# Fitting a minibinder to an SRPBCC domain

An exposed patch of leucine, methionine and phenylalanine poses a problem of fit. A binder has to shield those side chains from water while accommodating the backbone and charged groups among them. Such a patch is the site here, on an SRPBCC domain-containing protein from Akanthomyces, and the binder is a 64-residue protein with three helices.

Target sequence: MTSIEESITIDAPPSKVWAKLMDLESWAKWNSFVTSIELEPPFDEISVGSRQKITIQPKTDASGDAESYTNVTTSLIPERELRWRGKIFADFVFYTNHWCLLETREQQSGSEIKTVFSQGEDFGGLLAPMVSITGKMTQLKEGYARMNMDLKRAVENDI

Starting binder: MERRELTFEEKAKALSVISESVKEYYKRFGPSPEEIKKSYEYFKDLEENGEFEDVLYDIVKFLN

Structure prediction before any mutation:
């Protein structure tokens, strides 16, 4: 029941948006919220079961320390879906499921193909209420909205 | 992997957040004896293994 979601329309086909997402080294250049994403050994590409260390900058002023977390990829459907699970505590205590979805949007004329990029997070476990009680849920939602705007800019302006 | 010591205020806030979260969880879903026992044993084991401070640190980090 505790969840957040943010969506944005990107003036590019899903293949271009996906290519940017899969270019993990580029994240440090365009993404102001998830400022890095690195595969953990032995993985050399994102795949179901791969582990990624992400670094989050939760505040826009960069005054706070960046925070790093390991995620495990749970779903990968090229140009359509990426999901991962966050591991912090035992699952019954606290877990997160993050999702990214790409949907094709065609204009009425059929001459332009756009992507609706959506991402969200579900929080569960005994401590899940802390995200709403402390205002962390709002902070994370704003961060994903910022990431969505960064991705849109990077895809539309970075040939 | 260096972890700084938490201040008293940070520990107190983390404990308060845990308490309020559990209270809200049980208000929403209703407490069961099995869930109460499982959570008690989980936190007890953390304390006995010297790991509870790591949990508090992770909560403070998450809330920051």
């Amino acid at each position: 029941m505790t969840s957040i979601e943010e969506s944005i329309t990107i003036d590019a086909p899903p293949s271009k948006v996906w290519a940017k997402l899969m270019d993990l080294e580029s994240w440090a250049k365009w993404n102001s919220f998830v400022t890095s994403i690195e595969l953990e050994p032995p993985f050399d590409e994102i795949s179901v079961g791969s582990r990624q260390k992400i670094t989050i900058q939760p505040k826009t002023d960069a005054s706070g320390d960046a925070e790093s977390y390991t995620n495990v990829t749970t779903s990968l459907i090229p140009e359509r879906e990426l999901r991962w699970r966050g591991k912090i505590f035992a699952d019954f205590v606290f877990y997160t499921n993050h999702w990214c979805l790409l949907e094709t949007r065609e204009q009425q004329s059929g001459s332009e193909i756009k992507t609706v990029f959506s991402q969200g997070e579900d929080f569960g476990g005994l401590l899940a209420p802390m995200v709403s009680i402390t205002g962390k849920m709002t902070q994370l939602k704003e961060g994903y909205a910022r990431m969505n705007m960064d991705l849109k800019r990077a895809v539309e302006n970075d040939i | 992997m260096e972890r700084r010591e938490l201040t008293f205020e940070e520990k107190a806030k983390a404990l308060s957040v845990i308490s309020e979260s559990v209270k809200e969880y049980y208000k929403r879903f209703g407490p069961s004896p099995e869930e109460i026992k499982k959570s008690y044993e989980y936190f007890k084991d953390l304390e006995e293994n010297g790991e509870f401070e790591d949990v508090l640190y992770d909560i403070v980090k998450f809330l920051n």

Every structure here is computed, and each change in binding reflects a model's judgment of the interface, with nothing measured.

At the start, binder helix 1 lies along the target's G125 to T134, helix 2 meets the loop around F92, and helix 3 reaches from F89 to E67 and K136. Residues numbered above 64 always belong to the target, and lower numbers are the binder's unless stated. Each trial is compared with the parent sequence, the best design so far.

## Trial 1: D54L + K61R

The D54L + K61R variant is predicted to bind about as strongly as the parent sequence. Both replacements are on helix 3, where position 54 makes no lasting contact either way. K61 already rests against the target's E67, and arginine adds a salt bridge. An exposed ion pair competes with water, which may explain the lack of benefit. Neither replacement is kept.

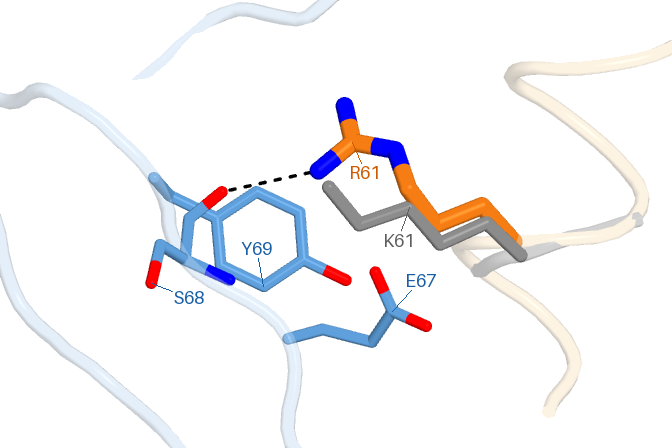
K61R near the target's E67, S68 and Y69, with the old side chain gray, the new one orange and target residues blue. In every panel, a dashed line is a polar contact in that particular model; the text goes by what most predictions agree on, which may be fewer bonds.

## Trial 2: E20N + V22A + Y42M + F62K

Grafting these replacements onto the parent sequence is predicted to loosen its grip greatly, and the model cannot place the variant reliably. In the parent, E20 grazes I133, V22 meets L126, Y42 covers A90, F92 and V93, and F62 nestles among F94, M130, V131 and K136. Putting a charge in that largely hydrophobic pocket is a plausible culprit, though F62K is not tested alone.

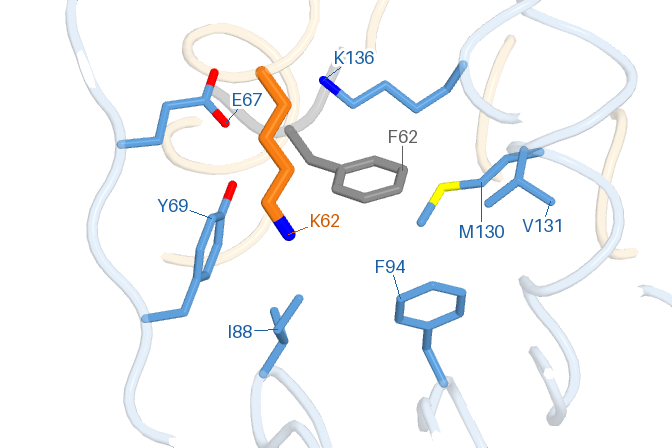
F62K, laid onto the earlier design's pose, near the target's F94, M130, V131 and K136.

## Trial 3: V55F + K61R

V55F + K61R in the binder is expected to raise affinity greatly. V55 reaches only F89, whereas the phenylalanine ring spans F89 and V93. R61 again pairs with E67, and nearby I59 and L63 pick up M130 and K136. Since K61R brought no gain in trial 1, fuller hydrophobic coverage at 55 is the likelier cause. This variant becomes the parent sequence.

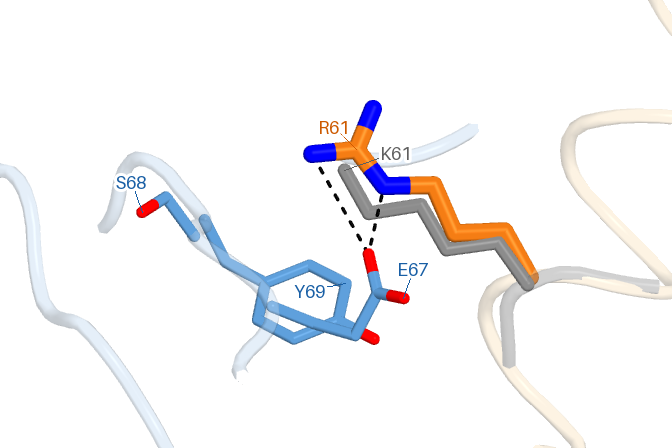
K61R beside the target's E67, S68 and Y69.

## Trial 4: F55N + R61K

The F55N + R61K variant is predicted to bind about as strongly as its parent. Asparagine gives up V93 but hydrogen-bonds to the backbone of F89. Lysine trades the E67 salt bridge for contact with Y69 and a hydrogen bond to the S68 backbone, while Y42 gains one to the A90 backbone. These bonds may compensate for the missing ring. The parent keeps F55 and R61.

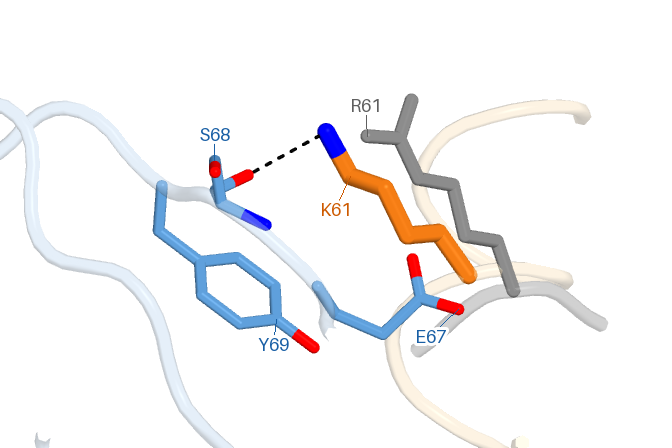
R61K beside the target's E67, S68 and Y69.

## Trial 5: T7S + K11R + Y25F + F55V

Adding this set to the parent sequence is predicted to weaken its hold sharply. Positions 7 and 11 stay off the interface. On helix 1, F25 loses tyrosine's contact with P129, and S21 loses its hydrogen bonds to the L126 and L127 backbone. V55 only brushes F89, offering neither a ring's reach nor asparagine's hydrogen bond. Either helix could be responsible.

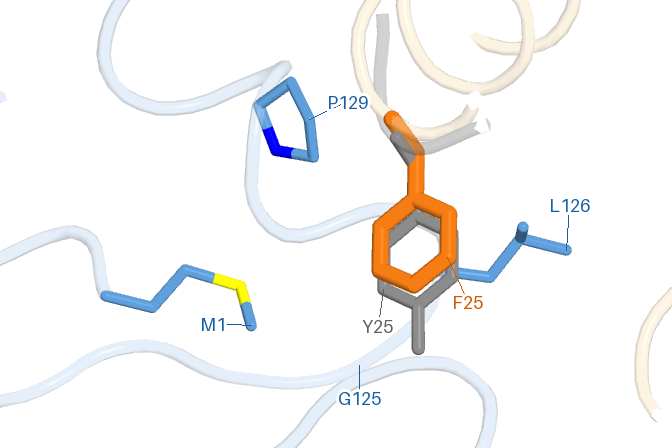
Y25F near the target's G125, L126 and P129.

## Trial 6: F43Y + D58S + I59A + N64D

Together, these replacements are expected to lower affinity. Y43 on helix 2 sits more loosely against L126 than phenylalanine did. S58 still meets F89, and the backbone hydrogen bond from terminal residue 64 moves from K136 to Q139. I59 had linked F89 and M130, but alanine hardly reaches even F89, so thinner hydrophobic packing is a reasonable explanation.

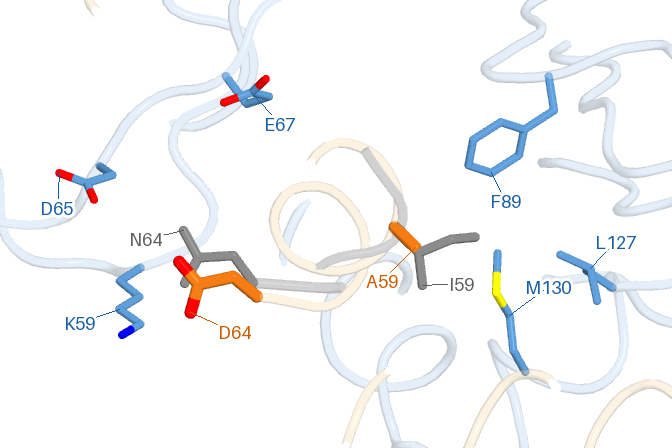
N64D and I59A, with the target's K59, D65, E67, F89, L127 and M130.

## Trial 7: E20K + V22A + Y25F + Y42L

This variant is predicted to bind much less strongly. K20 keeps the contact with I133, and L42 keeps F92 and V93 while adding F89. However, A22 nearly lets go of L126, Y26 loses it altogether, and F25 again misses P129. The contacts suggest that helix 1 no longer wraps closely around this part of the target.

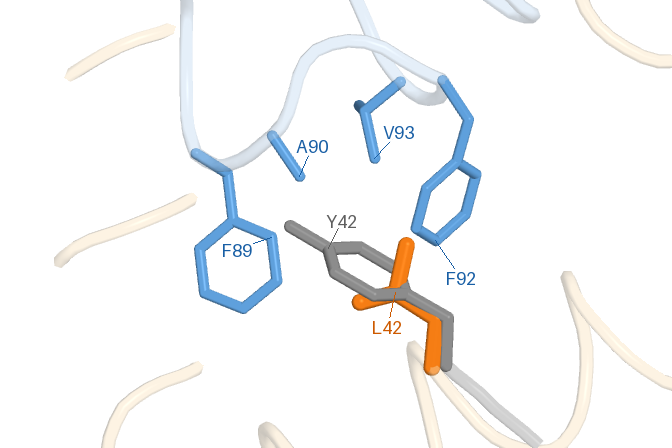
Y42L among the target's F89, A90, F92 and V93.

## Trial 8: R28H + F55L

Grafting R28H + F55L onto the parent sequence is predicted to loosen its grip considerably. The shorter histidine on helix 1 loses arginine's hydrogen bond to the target's T2. Leucine holds F89 but not V93, and I59 slips off M130. Trial 4 also lost the T2 bond at no apparent cost, which points toward position 55, where leucine cannot offer a hydrogen bond in exchange for lost coverage.

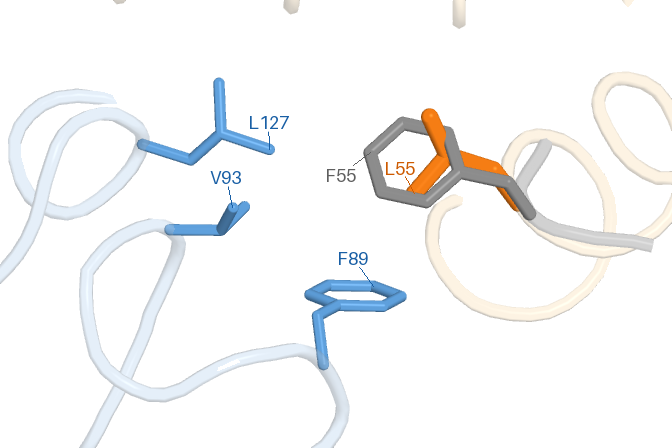
F55L near the target's F89, V93 and L127.

## Trial 9: M1S + Y25R + D58M + R61Q

These replacements are expected to reduce affinity. Binder residue 1 stays clear of the target, and M58 meets F89 as aspartate did. R25 hydrogen-bonds to the G125 backbone but leaves P129, and S21 again loses its bonds to L126 and L127. Neutral Q61 gives up the salt bridge and only skims E67 and Y69. Arginine's new bond seems too little to offset these losses.

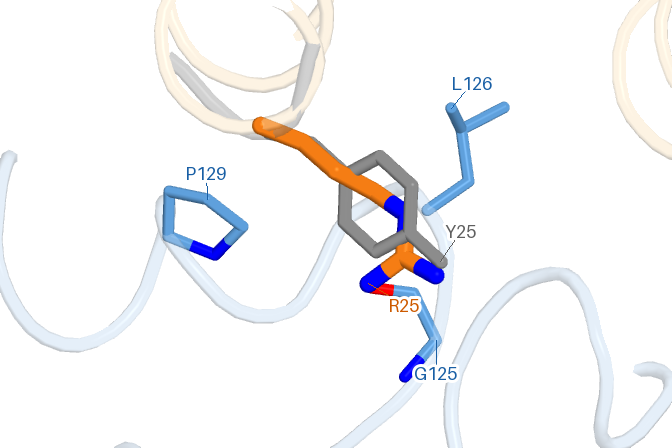
Y25R beside the target's G125, L126 and P129.

## Trial 10: I18Q + E24Q + Y26W + N64A

This variant is predicted to bind less strongly. Q18 sits closer to L127 than isoleucine did, Q24 adds I133 to its P129 contact, and W26 stays on L126. A64 keeps the K136 hydrogen bond, which uses its backbone. Elsewhere, R28 loses the target's T2 and I59 loses M130. The contacts give no clear explanation, though burying a polar amide against L127 could be costly.

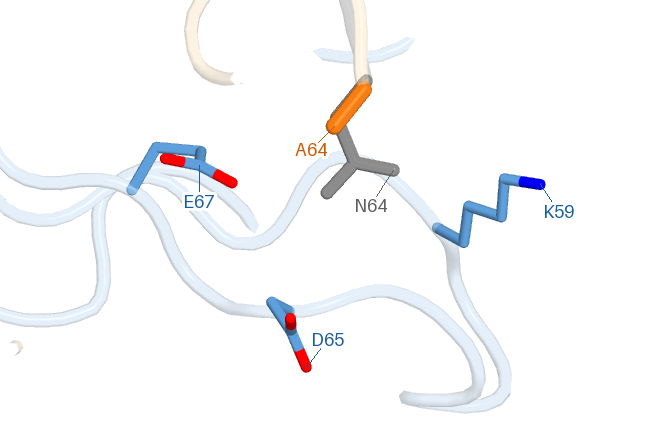
N64A near the target's K59, D65 and E67.

## Trial 11: Y25H + K38M + S39G + L63E

Moving these replacements into the parent sequence is predicted to weaken its grip greatly. H25 retains P129 and bonds to the G125 backbone, yet S21 loses its bonds to L126 and L127. M38 still meets F92, while G39 loses a faint L126 contact and may destabilize helix 2. L63 had covered M130, T134 and K136, but glutamate holds only T134. A carboxylate probably suits that partly hydrophobic spot poorly.

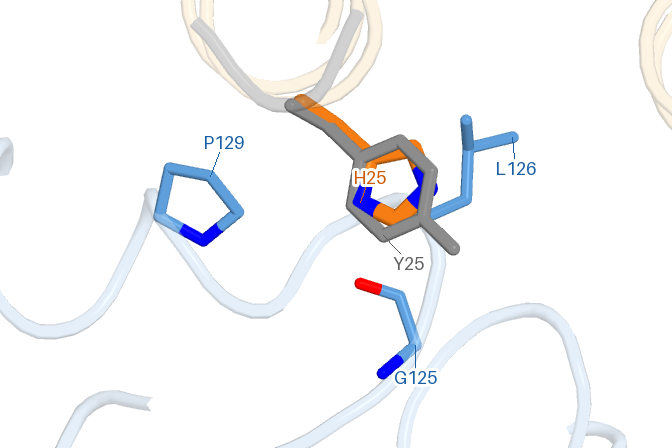
Y25H beside the target's G125, L126 and P129.

## Trial 12: K13W + L15I + I18V + S39T

This set of replacements is expected to raise affinity. K13 had no stable partner, whereas tryptophan reaches T134 and extends helix 1's footprint. V18 settles against L127, and T39, a methyl group larger than serine, firms up contact with L126. F55 also gains L127, while position 15 remains uninvolved. The benefit plausibly comes from closer nonpolar packing, with no single replacement isolated. All four pass into the new parent sequence.

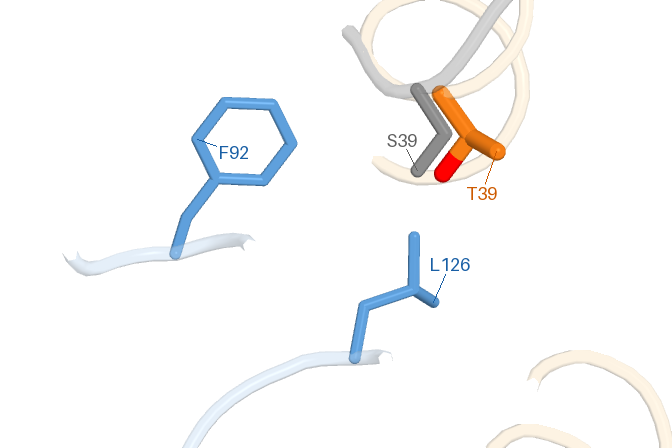
S39T near the target's F92 and L126.

## Trial 13: E20W + S21N + Y25Q + L63F

This variant is predicted to bind far less strongly. W20 stays on I133, and F63 reaches toward F94 and V131. S21 had hydrogen-bonded to the backbone of L126, L127 and M130, but asparagine keeps only the L126 bond. Q25 also bonds there, giving up tyrosine's packing against G125 and L126. With V17, E24 and Y26 losing contacts too, the larger residue at 21 may be prying helix 1 out of place.

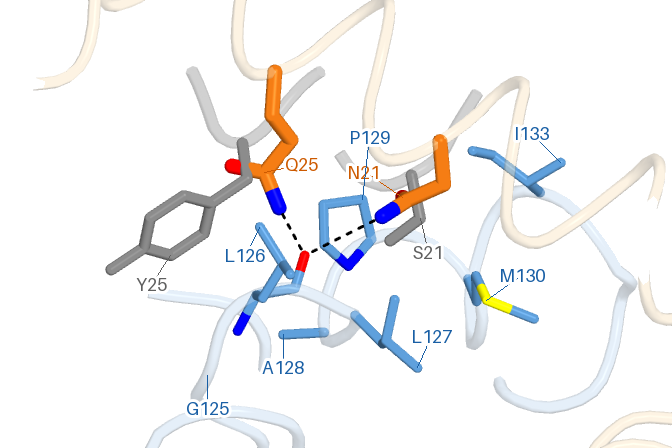
S21N and Y25Q along the target's G125 to M130, with I133 nearby.

## Trial 14: V22I + K38R

Grafting V22I + K38R onto the parent sequence is predicted to leave its grip about the same. Isoleucine keeps L126 and adds L127, and arginine lies against F92 as lysine did. Both preserve the character of the original side chain, which probably explains the tolerance. Neither is carried forward.

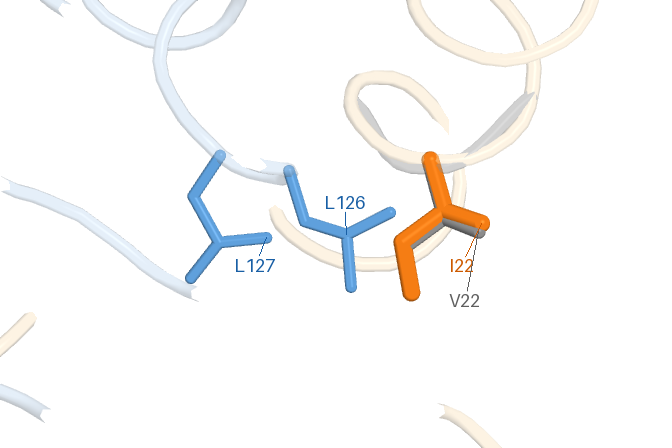
V22I beside the target's L126 and L127.

## Trial 15: E20A + S32T

E20A + S32T in the binder is expected to leave affinity essentially intact. Alanine retains only a trace of glutamate's contact with I133, and loop position 32 stays away from the target. The I133 contact therefore seems to contribute little. The parent sequence stands.

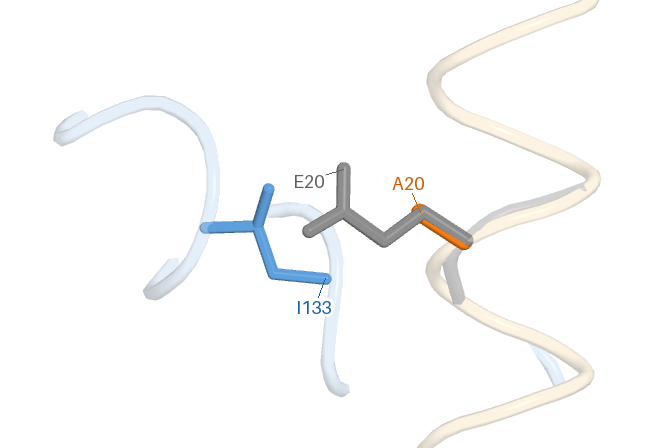
E20A beside the target's I133.

## Trial 16: W13L + Y26T

The W13L + Y26T variant is predicted to bind less strongly. L13 falls short of T134, and T26 falls short of L126. V18 and Y25 also lose L127 and P129. Large rings at opposite ends of helix 1 may help seat it, although their separate contributions are unknown.

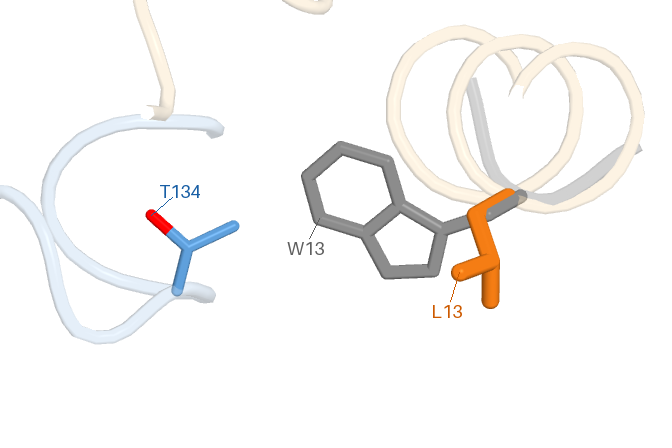
W13L near the target's T134.

## Trial 17: Y25F + K38R + D58N + L63F

Introducing these replacements is predicted to loosen the parent's grip. R38 keeps F92, N58 adds I88 to F89, and F63 adds F94 and V131 to leucine's partners. Yet F25 again loses P129, and S21 loses its bond to L127. Y25F is a suspect, though the larger F63 could also be crowding its neighbors. More contacts do not necessarily mean a better fit.

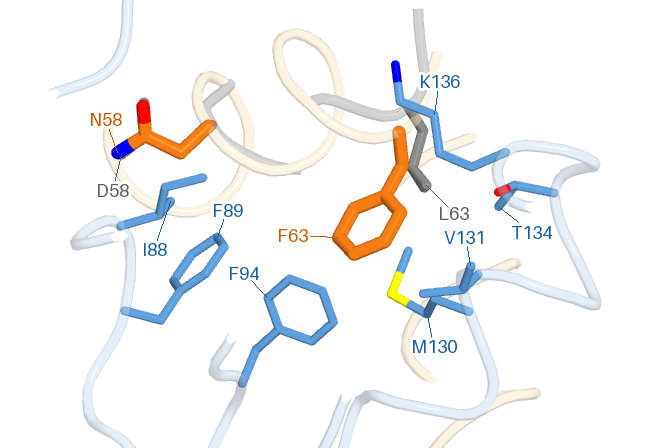
L63F and D58N among the target's I88, F89, F94, M130, V131, T134 and K136.

## Trial 18: P33K + K38R

P33K + K38R is expected to leave affinity about where it is. Position 33 on helix 2 makes no lasting contact as either residue, and R38 again preserves the F92 contact. R61 forms its E67 salt bridge in this model, without evident benefit. Neither replacement is kept.

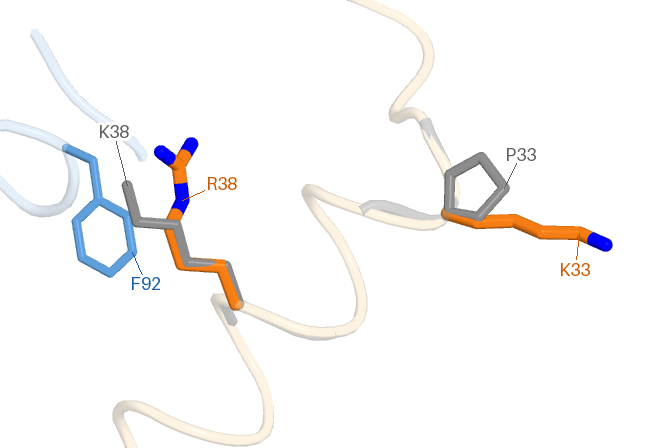
K38R and P33K, with the target's F92.

## Trial 19: E9D + S19A

The E9D + S19A variant is predicted to bind about as strongly as its parent. Both positions are on helix 1, but neither engages the target before or after, so little change is understandable. The parent sequence is retained.

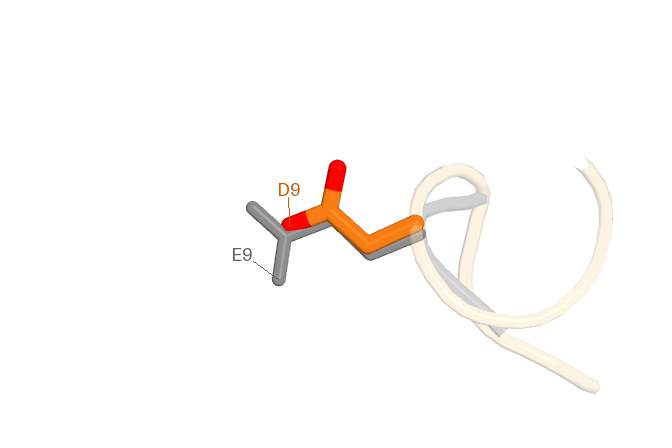
E9D, with no target residue close enough to be drawn.

## The resulting design

The best design comes from trial 12 and carries K13W + L15I + I18V + S39T + V55F + K61R. Its interface is modelled with confidence, and it is predicted to bind much more strongly than the starting binder.

Final binder: MERRELTFEEKAWAISVVSESVKEYYKRFGPSPEEIKKTYEYFKDLEENGEFEDFLYDIVRFLN

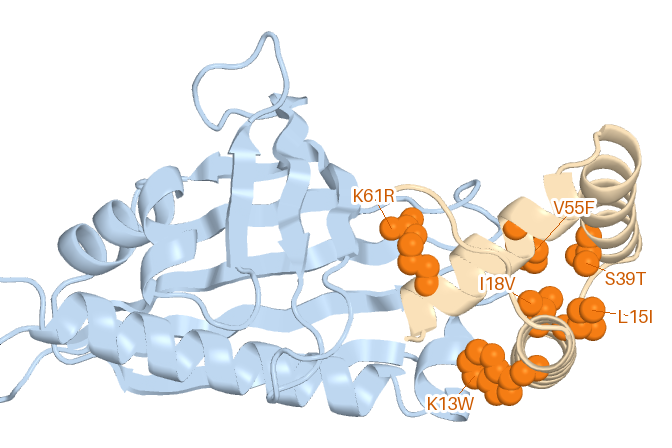
The final complex, with the target pale blue, the binder pale orange and side chains that differ from the start as orange spheres.

## What this target wants

The predictions favor close hydrophobic coverage supported by hydrogen bonds to the target's backbone. On helix 1, that means a small serine at 21 bonding to L126, L127 and M130, branched nonpolar residues at 17, 18 and 22, and aromatics at 13, 25 and 26. Every variant lacking Y25 ranks lower, though each carries other replacements. On helix 2, T39 meets L126, while Y42 and either lysine or arginine at 38 cover F92.

On helix 3, the predictions favor I59, F62 and L63 around the target's M130, and phenylalanine at 55 against F89. Asparagine, which bonds to the backbone there, does about as well when paired with K61, whereas variants with valine or leucine fare much worse. Position 61 accepts lysine or arginine beside E67.

The changes to avoid, judging from combined replacements, are charges at 62 or 63, alanine at 22 or 59, and a bulkier residue at 21. Positions 9, 19, 20, 32 and 33 appear to leave room for variation.